The target is a dTMP kinase from a flowering plant (Mesangiospermae), an enzyme that phosphorylates thymidine monophosphate. The site is an exposed β-strand and the largely hydrophobic surfaces on either side of it.

Target sequence: MASSDKIDSRGALIVLEGLDRCGKTSQCGRLHLYLEESGHAVELWRFPDRNTGVGQMISSYLANQTNLDDRAIHLLFSANRWEKRSLMESKLRSGTTLIVDRYSFSGVAFSSAKGLDVEWCKAPEAGLLAPDVVVYLDISPEVYNV

Starting minibinder: DDDDDDEEERLVELFESLADSDEYVTFKFSDTVKDEDGNPLIITIYFLVLKDALPVAQIVHQVFGFELEMLEESR

The two are predicted to dock like this:
């Protein structure tokens, strides 16, 4: 069997981005269920992963229990993704597809919206696993309401 | 409220930048749904797909069931 068939021999990294009100969580669940019912090995992941030491610091910040500099929290979000990189790569290589609810794009958007330089926000993400597919969900009102 | 709109704007800008790059092939799917008050909403899904991941994109499209509307590749 040819070893160059990356999709046939490894799982896919599928990232979902977009607003919470766009039904992203529901769509992650639909994709997850479909892939499981189709016989694929699949896991649903979410960032930030709040079940790590770094993730606990992020969780405290998001709950307004701690106050952190905008650059410090950005780097913690990035570190949270980096601490999972080897495990994610190992699962993909073993044939497990990962459906990831939020990834680098949410991290960059969150911090740059606070006024941080976009290129500075992107820099710590360099070298993380590149998604095979990014699904961006957008909802807008129909202009003419027809 | 206004801070959420800024994050949305940055996220849209990031995906539009990727859609204009040569790194990804972009597919766009749109459908009309209704909110709780019966007002029409447009749901748009962008798939930004690396070349080797096209079979995965087909599976994802089947899950969402939206009509395929392909943007010009690498736009």
């Amino acid at each position: 069997m040819a070893s160059s068939d990356k999709i046939d021999s490894r799982g896919a990294l599928i990232v979902l981005e977009g607003l919470d009100r766009c039904g992203k969580t529901s769509q992650c669940g639909r994709l997850h269920l479909y892939l499981e019912e189709s016989g694929h090995a699949v896991e649903l992941w979410r960032f930030p992963d709040r079940n790590t030491g770094v993730g606990q610091m992020i969780s405290s910040y998001l709950a307004n229990q701690t106050n952190l500099d905008d650059r410090a929290i950005h780097l913690l979000f990035s570190a949270n993704r980096w601490e999972k990189r080897s495990l994610m790569e190992s699962k993909l290589r073993s044939g497990t597809t990962l459906i990831v609810d939020r990834y680098s794009f949410s991290g960059v958007a969150f911090s740059s919206a606070k006024g941080l330089d976009v290129e500075w926000c992107k820099a710590p993400e360099a070298g993380l696993l590149a998604p095979d597919v990014v699904v961006y969900l957008d909802i807008s009102p129909e202009v003419y309401n027809v | 409220d206004d801070d959420d709109d800024d994050e949305e704007e940055r996220l849209v800008e990031l995906f539009e930048s990727l859609a204009d790059s040569d790194e990804y092939v972009t597919f766009k799917f749109s459908d009309t749904v209704k909110d709780e008050d019966g007002n029409p909403l447009i749901i748009t899904i962008y798939f930004l797909v690396l070349k080797d991941a096209l079979p995965v994109a087909q599976i994802v499209h089947q899950v969402f069931g939206f009509e395929l509307e392909m943007l010009e590749e690498s736009r």

The 75-residue binder pairs its second strand with target residues 132 to 142. Its first helix lies against target Phe105 and Ala109, and its second against target Leu31 and Tyr34. Every structure and binding effect here is a computational prediction, not a measurement. Each mutant is compared with the parent, the best design up to that point.

## Ile45Met/Tyr46Pro

In the binder's pairing strand, Ile45 packs against target Leu137, while Tyr46 rests on target Tyr136 and shares a backbone hydrogen bond with it. Is the binder improved by Ile45Met/Tyr46Pro?

Prediction: It appears not; binding worsens sharply. No reliable bound arrangement emerges. Proline lacks an amide hydrogen and suits strands poorly, making it the likelier culprit, though neither substitution is tested alone.

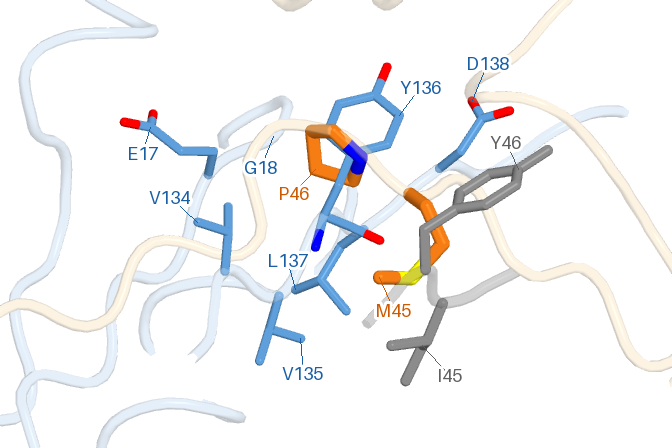
Ile45Met/Tyr46Pro laid onto the parent's pose near target Tyr136 and Leu137, with old side chains gray, new ones orange and target residues blue. Here and below, any dashes link polar atoms that lie close in one sampled model; the text goes by what most predictions agree on, which may be fewer bonds.

## Phe64Met

Phe64, in the binder's second helix, contacts target Gln27 and Val135. Can Phe64Met be regarded as beneficial for engaging the target?

Prediction: Yes, it is beneficial. Methionine keeps both contacts and takes over target Leu137 from binder Ile45, while binder Phe47 and Ala57 reach target Val133. A flexible chain probably fits here better than a rigid ring. This mutant becomes the parent.

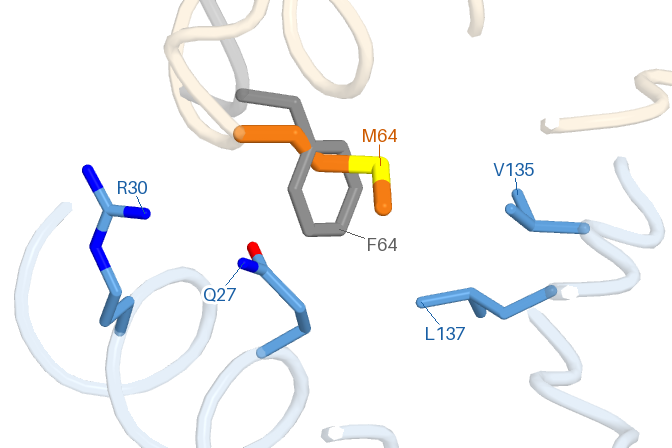
Phe64Met among target Gln27, Val135 and Leu137.

## Asp6Val

Asp6, early in the binder's first helix, touches target Ala113. Is binding impaired by Asp6Val?

Prediction: No, it's preserved. Valine touches the same alanine, suggesting that the charge matters little. Farther away, binder Pro40 loses its packing and backbone hydrogen bond with target Glu142, at no evident cost. The parent stays.

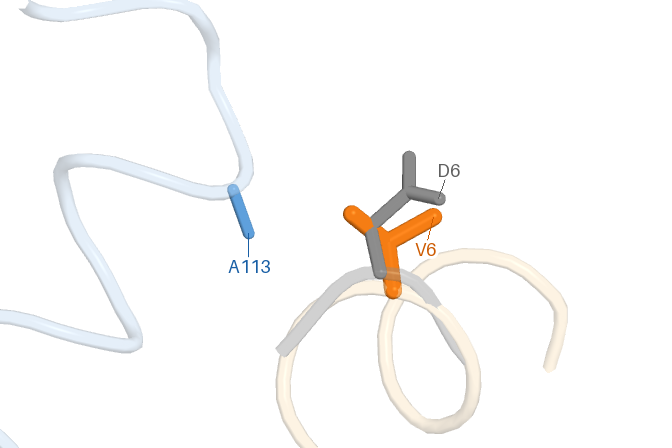
Asp6Val beside target Ala113.

## Val49Leu

Val49, in the binder's pairing strand, packs against target Val133. How does Val49Leu change predicted affinity?

Prediction: It probably lowers it, by a lot. Leucine still meets target Val133, but binder Phe47 and Ala57 no longer do. The longer side chain may crowd its neighbors, and leucine favors strands less than valine does. The contact changes alone don't explain so large a drop.

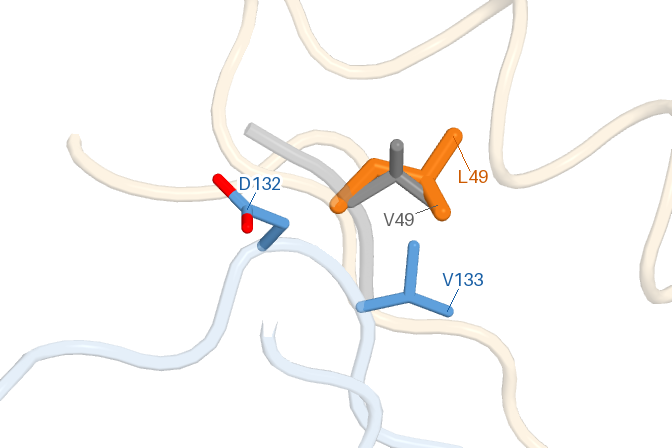
Val49Leu beside target Asp132 and Val133.

## Val56Trp/Val60Asp

On the binder's second helix, Val56 touches target Ala12, Ile14 and Val133, and Val60 touches target Ile14 and Leu31. Should Val56Trp/Val60Asp be considered a downgrade?

Prediction: No, it is essentially a lateral move. Tryptophan finds no lasting partner, aspartate sits against target Val133, and binder Phe47 and Val49 lose that residue. Binder Phe66 now covers target Leu31 and Tyr34, and binder Ile45 regains target Leu137, so repacking may offset the losses. The parent stays.

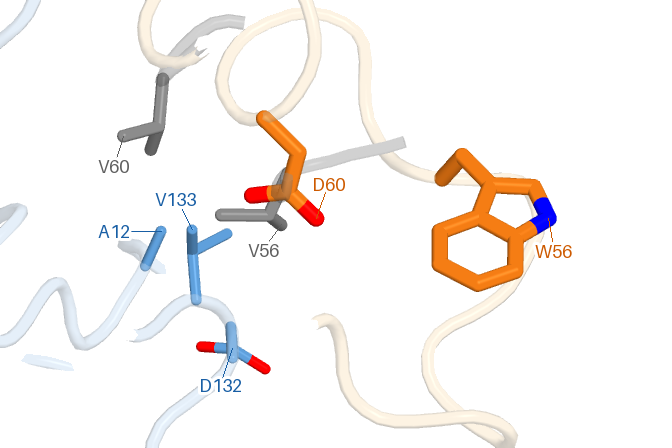
Val56Trp/Val60Asp near target Ala12, Asp132 and Val133, with the old binder laid onto the new pose.

## Glu8Gln/Leu11Met

In the binder's first helix, Glu8 touches target Leu19 and forms a salt bridge with target Arg21, but also lies near the negative target Asp138. Binder Leu11 contacts target Phe105, Ala109 and Tyr136. Is the binder improved by Glu8Gln/Leu11Met?

Prediction: It appears so. Glutamine gives up the salt bridge, keeps target Leu19, and hydrogen-bonds to target Asp138 and the backbone of target Ile139. Methionine keeps leucine's partners and picks up target Glu17, which binder Phe15 loses. Relief of charge repulsion, closer packing or both could be responsible. This mutant becomes the parent.

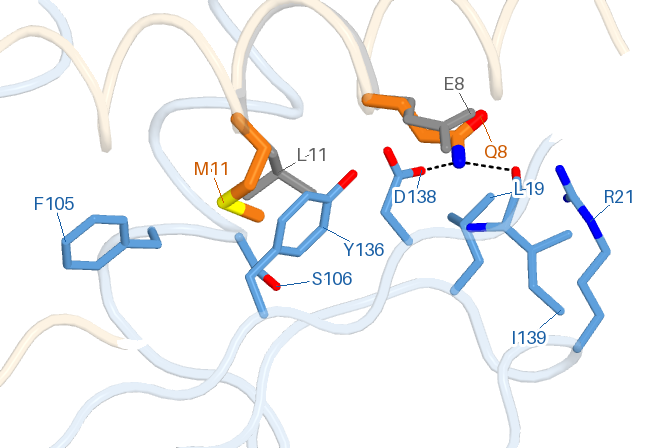
Glu8Gln/Leu11Met with target Arg21, Phe105, Tyr136 and Asp138.

## Leu41Ile

Leu41, near the start of the binder's pairing strand, rests on target Ile139. Can Leu41Ile be regarded as beneficial?

Prediction: No, it is inconsequential. Isoleucine only grazes target Ile139, and binder Ile43 loses it. Binder Ile42 and Leu50 gain packing on target Ser140 and Pro131 respectively, which may balance things out. Leucine stays.

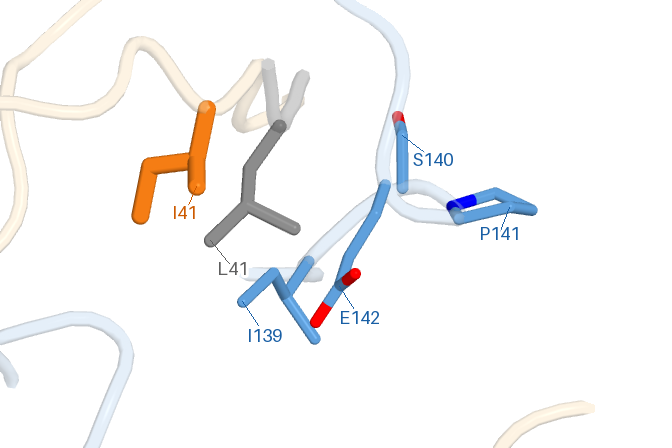
Leu41Ile near target Ile139 and Ser140.

## Asp6Glu

In the current parent, binder Asp6 just brushes target Ala113. Is binding impaired by Asp6Glu?

Prediction: No, it's preserved. The longer glutamate makes fuller contact with the alanine, yet brings no gain. With valine also neutral, this position looks peripheral. Aspartate stays.

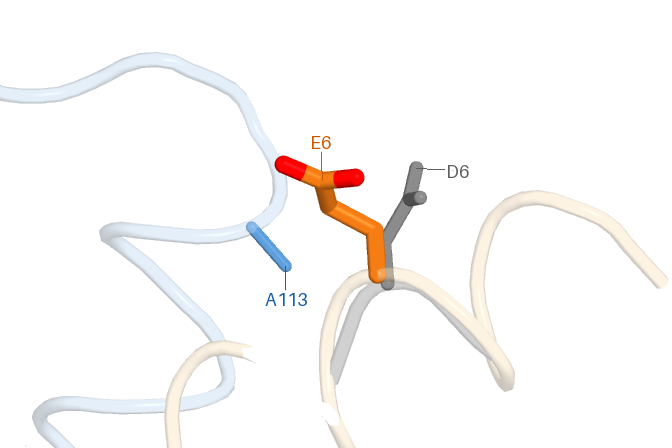
Asp6Glu beside target Ala113.

## Ile45Val

Binder Ile45 lies in the pairing strand, against target Leu137. How does Ile45Val change predicted affinity?

Prediction: It probably leaves it unchanged. Valine loses that contact and only skims target Val135 and Tyr136. It remains a good strand former, and binder Met64 also covers target Leu137, which may explain the tolerance. Isoleucine stays.

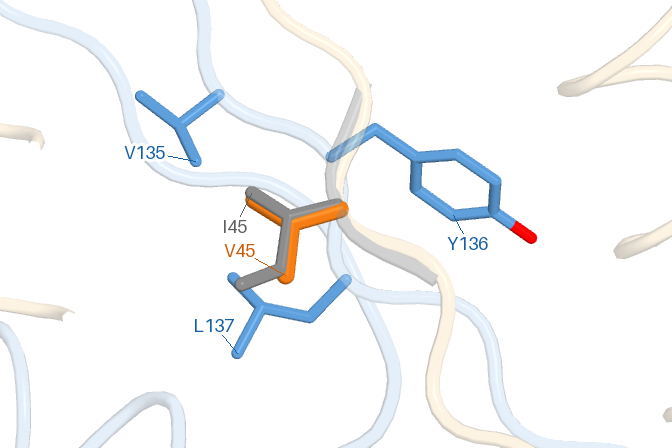
Ile45Val beside target Val135, Tyr136 and Leu137.

## Gly65His

Gly65, in the loop after the binder's second helix, has a faint contact with target Arg30. Would Gly65His be a downgrade?

Prediction: No, it is a lateral move. Histidine makes no persistent contact with the target, so its ring presumably has little to offer here. Glycine stays.

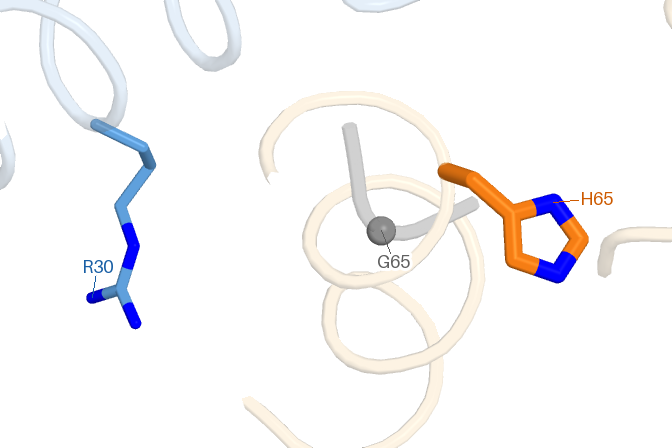
Gly65His near target Arg30.

## Leu18Tyr

Leu18, toward the end of the binder's first helix, packs against target Phe105. Is the binder improved by Leu18Tyr?

Prediction: It appears so. Tyrosine keeps that partner, and binder Leu14 gains a contact with target Lys122. A broad aromatic ring plausibly covers the phenylalanine better and helps seat the helix. This mutant becomes the parent.

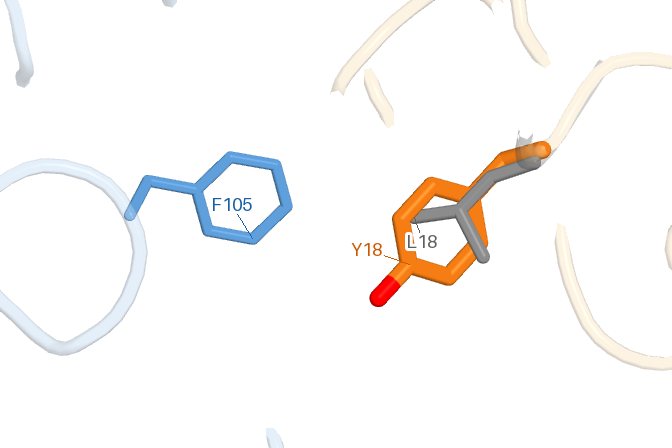
Leu18Tyr beside target Phe105.

## Val56Leu

Binder Val56 sits against target Ala12, Ile14 and Val133. Can Val56Leu be regarded as beneficial?

Prediction: No, it is inconsequential. Leucine loses the alanine but keeps the other two partners. Together with the earlier tryptophan-containing mutant, this suggests that the second helix can accommodate different sizes here. Valine stays.

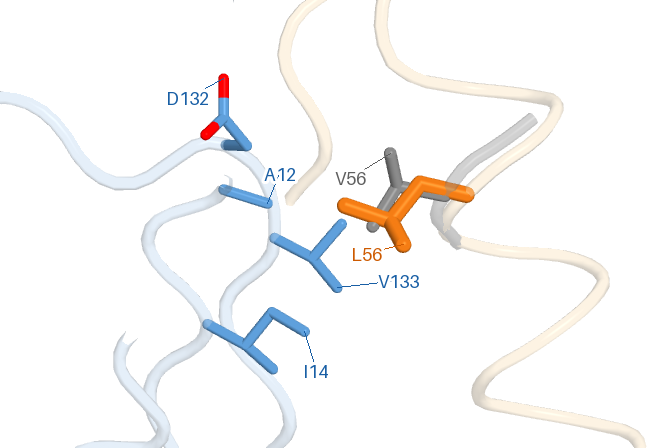
Val56Leu near target Ala12, Ile14 and Val133.

## Phe15Val/Ala57Leu

Phe15, in the binder's first helix, contacts target Phe105, and Ala57, in its second, contacts target Val133. Is binding impaired by Phe15Val/Ala57Leu?

Prediction: Yes, it is impaired. Valine touches target Phe105 and Tyr136, but leucine hardly reaches target Val133. Binder Phe47 loses target Val133, and binder Val60 loses target Leu31. Gains elsewhere, including a salt bridge from binder Asp52 to target Lys6, don't compensate. The cause could be lost aromatic bulk at 15, crowding at 57, or both.

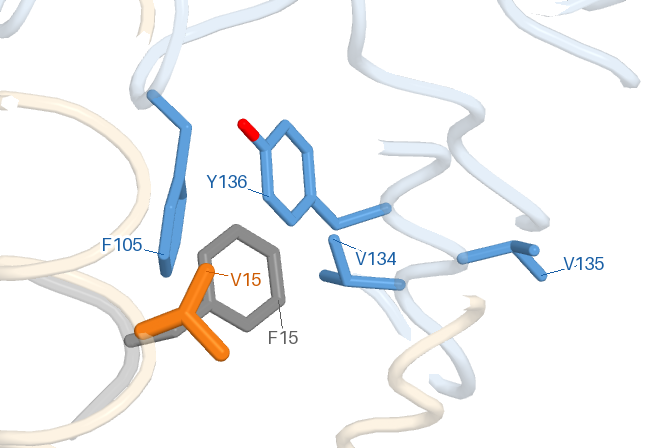
Phe15Val near target Phe105 and Tyr136.

## Pro40His/Met64His

Binder Pro40 packs on target Glu142 and Tyr144, with a backbone hydrogen bond to the glutamate. Binder Met64 contacts target Gln27, Val135 and Leu137. How does Pro40His/Met64His change predicted affinity?

Prediction: It probably lowers it. Binder His40 merely grazes target Pro141. Binder His64 packs on and hydrogen-bonds to target Gln27, but loses both hydrophobic partners. Since Asp6Val shed the target Glu142 contacts harmlessly, position 64 is the stronger suspect, though this pair cannot settle it.

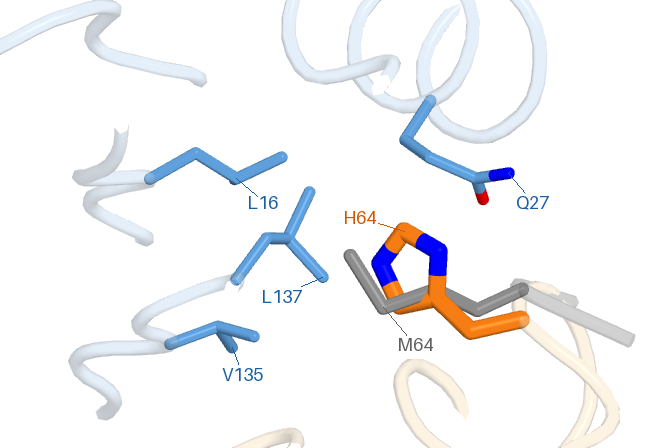
Met64His among target Gln27, Val135 and Leu137.

## Lys34Glu

Lys34, in the binder's first strand, has no stable contact with the target. Should Lys34Glu be considered a downgrade?

Prediction: No, it is essentially a lateral move. Glutamate finds no partner either, so the charge reversal is probably too remote to matter. Lysine stays.

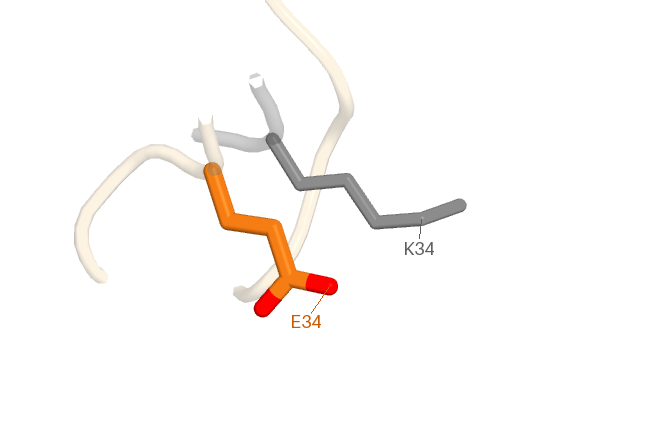
Lys34Glu, with no target residue close enough to be drawn.

## Gln8Ser

Binder Gln8 touches target Leu19 and hydrogen-bonds to target Asp138. Is the binder improved by Gln8Ser?

Prediction: It appears not; nothing much changes. Serine drops both contacts and hydrogen-bonds to target Tyr136 instead. The bond to the aspartate therefore seems replaceable, and being polar but uncharged may be enough. Glutamine stays.

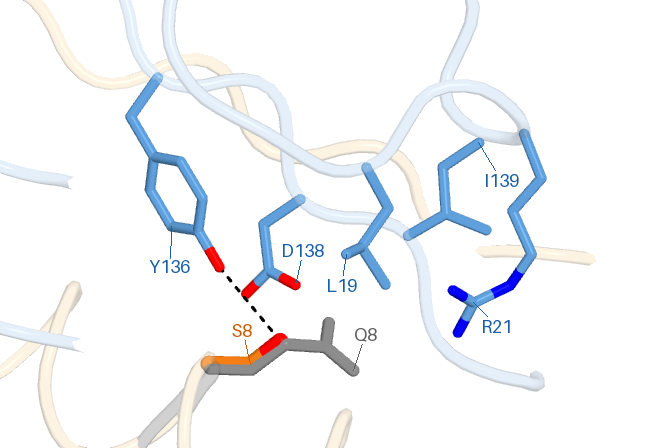
Gln8Ser near target Leu19, Tyr136 and Asp138.

## What this target wants

The best design carries Glu8Gln/Leu11Met/Leu18Tyr/Phe64Met. It is predicted to bind far better than the starting design, with a confidently modelled interface.

Final minibinder: DDDDDDEQERMVELFESYADSDEYVTFKFSDTVKDEDGNPLIITIYFLVLKDALPVAQIVHQVMGFELEMLEESR

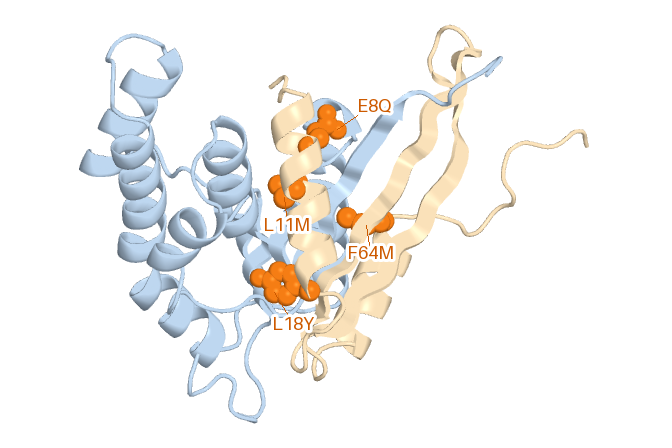
The whole final complex, with the target pale blue, the binder pale orange and side chains that differ from the start as orange spheres.

The predictions favor an unbroken pairing strand, in which binder residues 42, 44, 46, 48 and 50 form backbone hydrogen bonds along the target's exposed edge. They favor compact valine at binder position 49, against target Val133. Leucine there is best avoided, as, probably, is proline in mid-strand.

On the binder's first helix, they favor a hydrophobic cluster of Met11, Leu14, Phe15 and Tyr18 around target Phe105, with the clearest evidence for tyrosine at 18. An uncharged polar side chain suits binder position 8, near target Asp138. On the second helix, they favor flexible, hydrophobic Met64, reaching target Val135 and Leu137.

Shrinking binder Phe15 while enlarging Ala57 is disfavored, as is placing histidine at both 40 and 64. Binder positions 6, 34, 41, 45, 56 and 65 tolerate the substitutions tried in otherwise unchanged parents, but offer no predicted gain.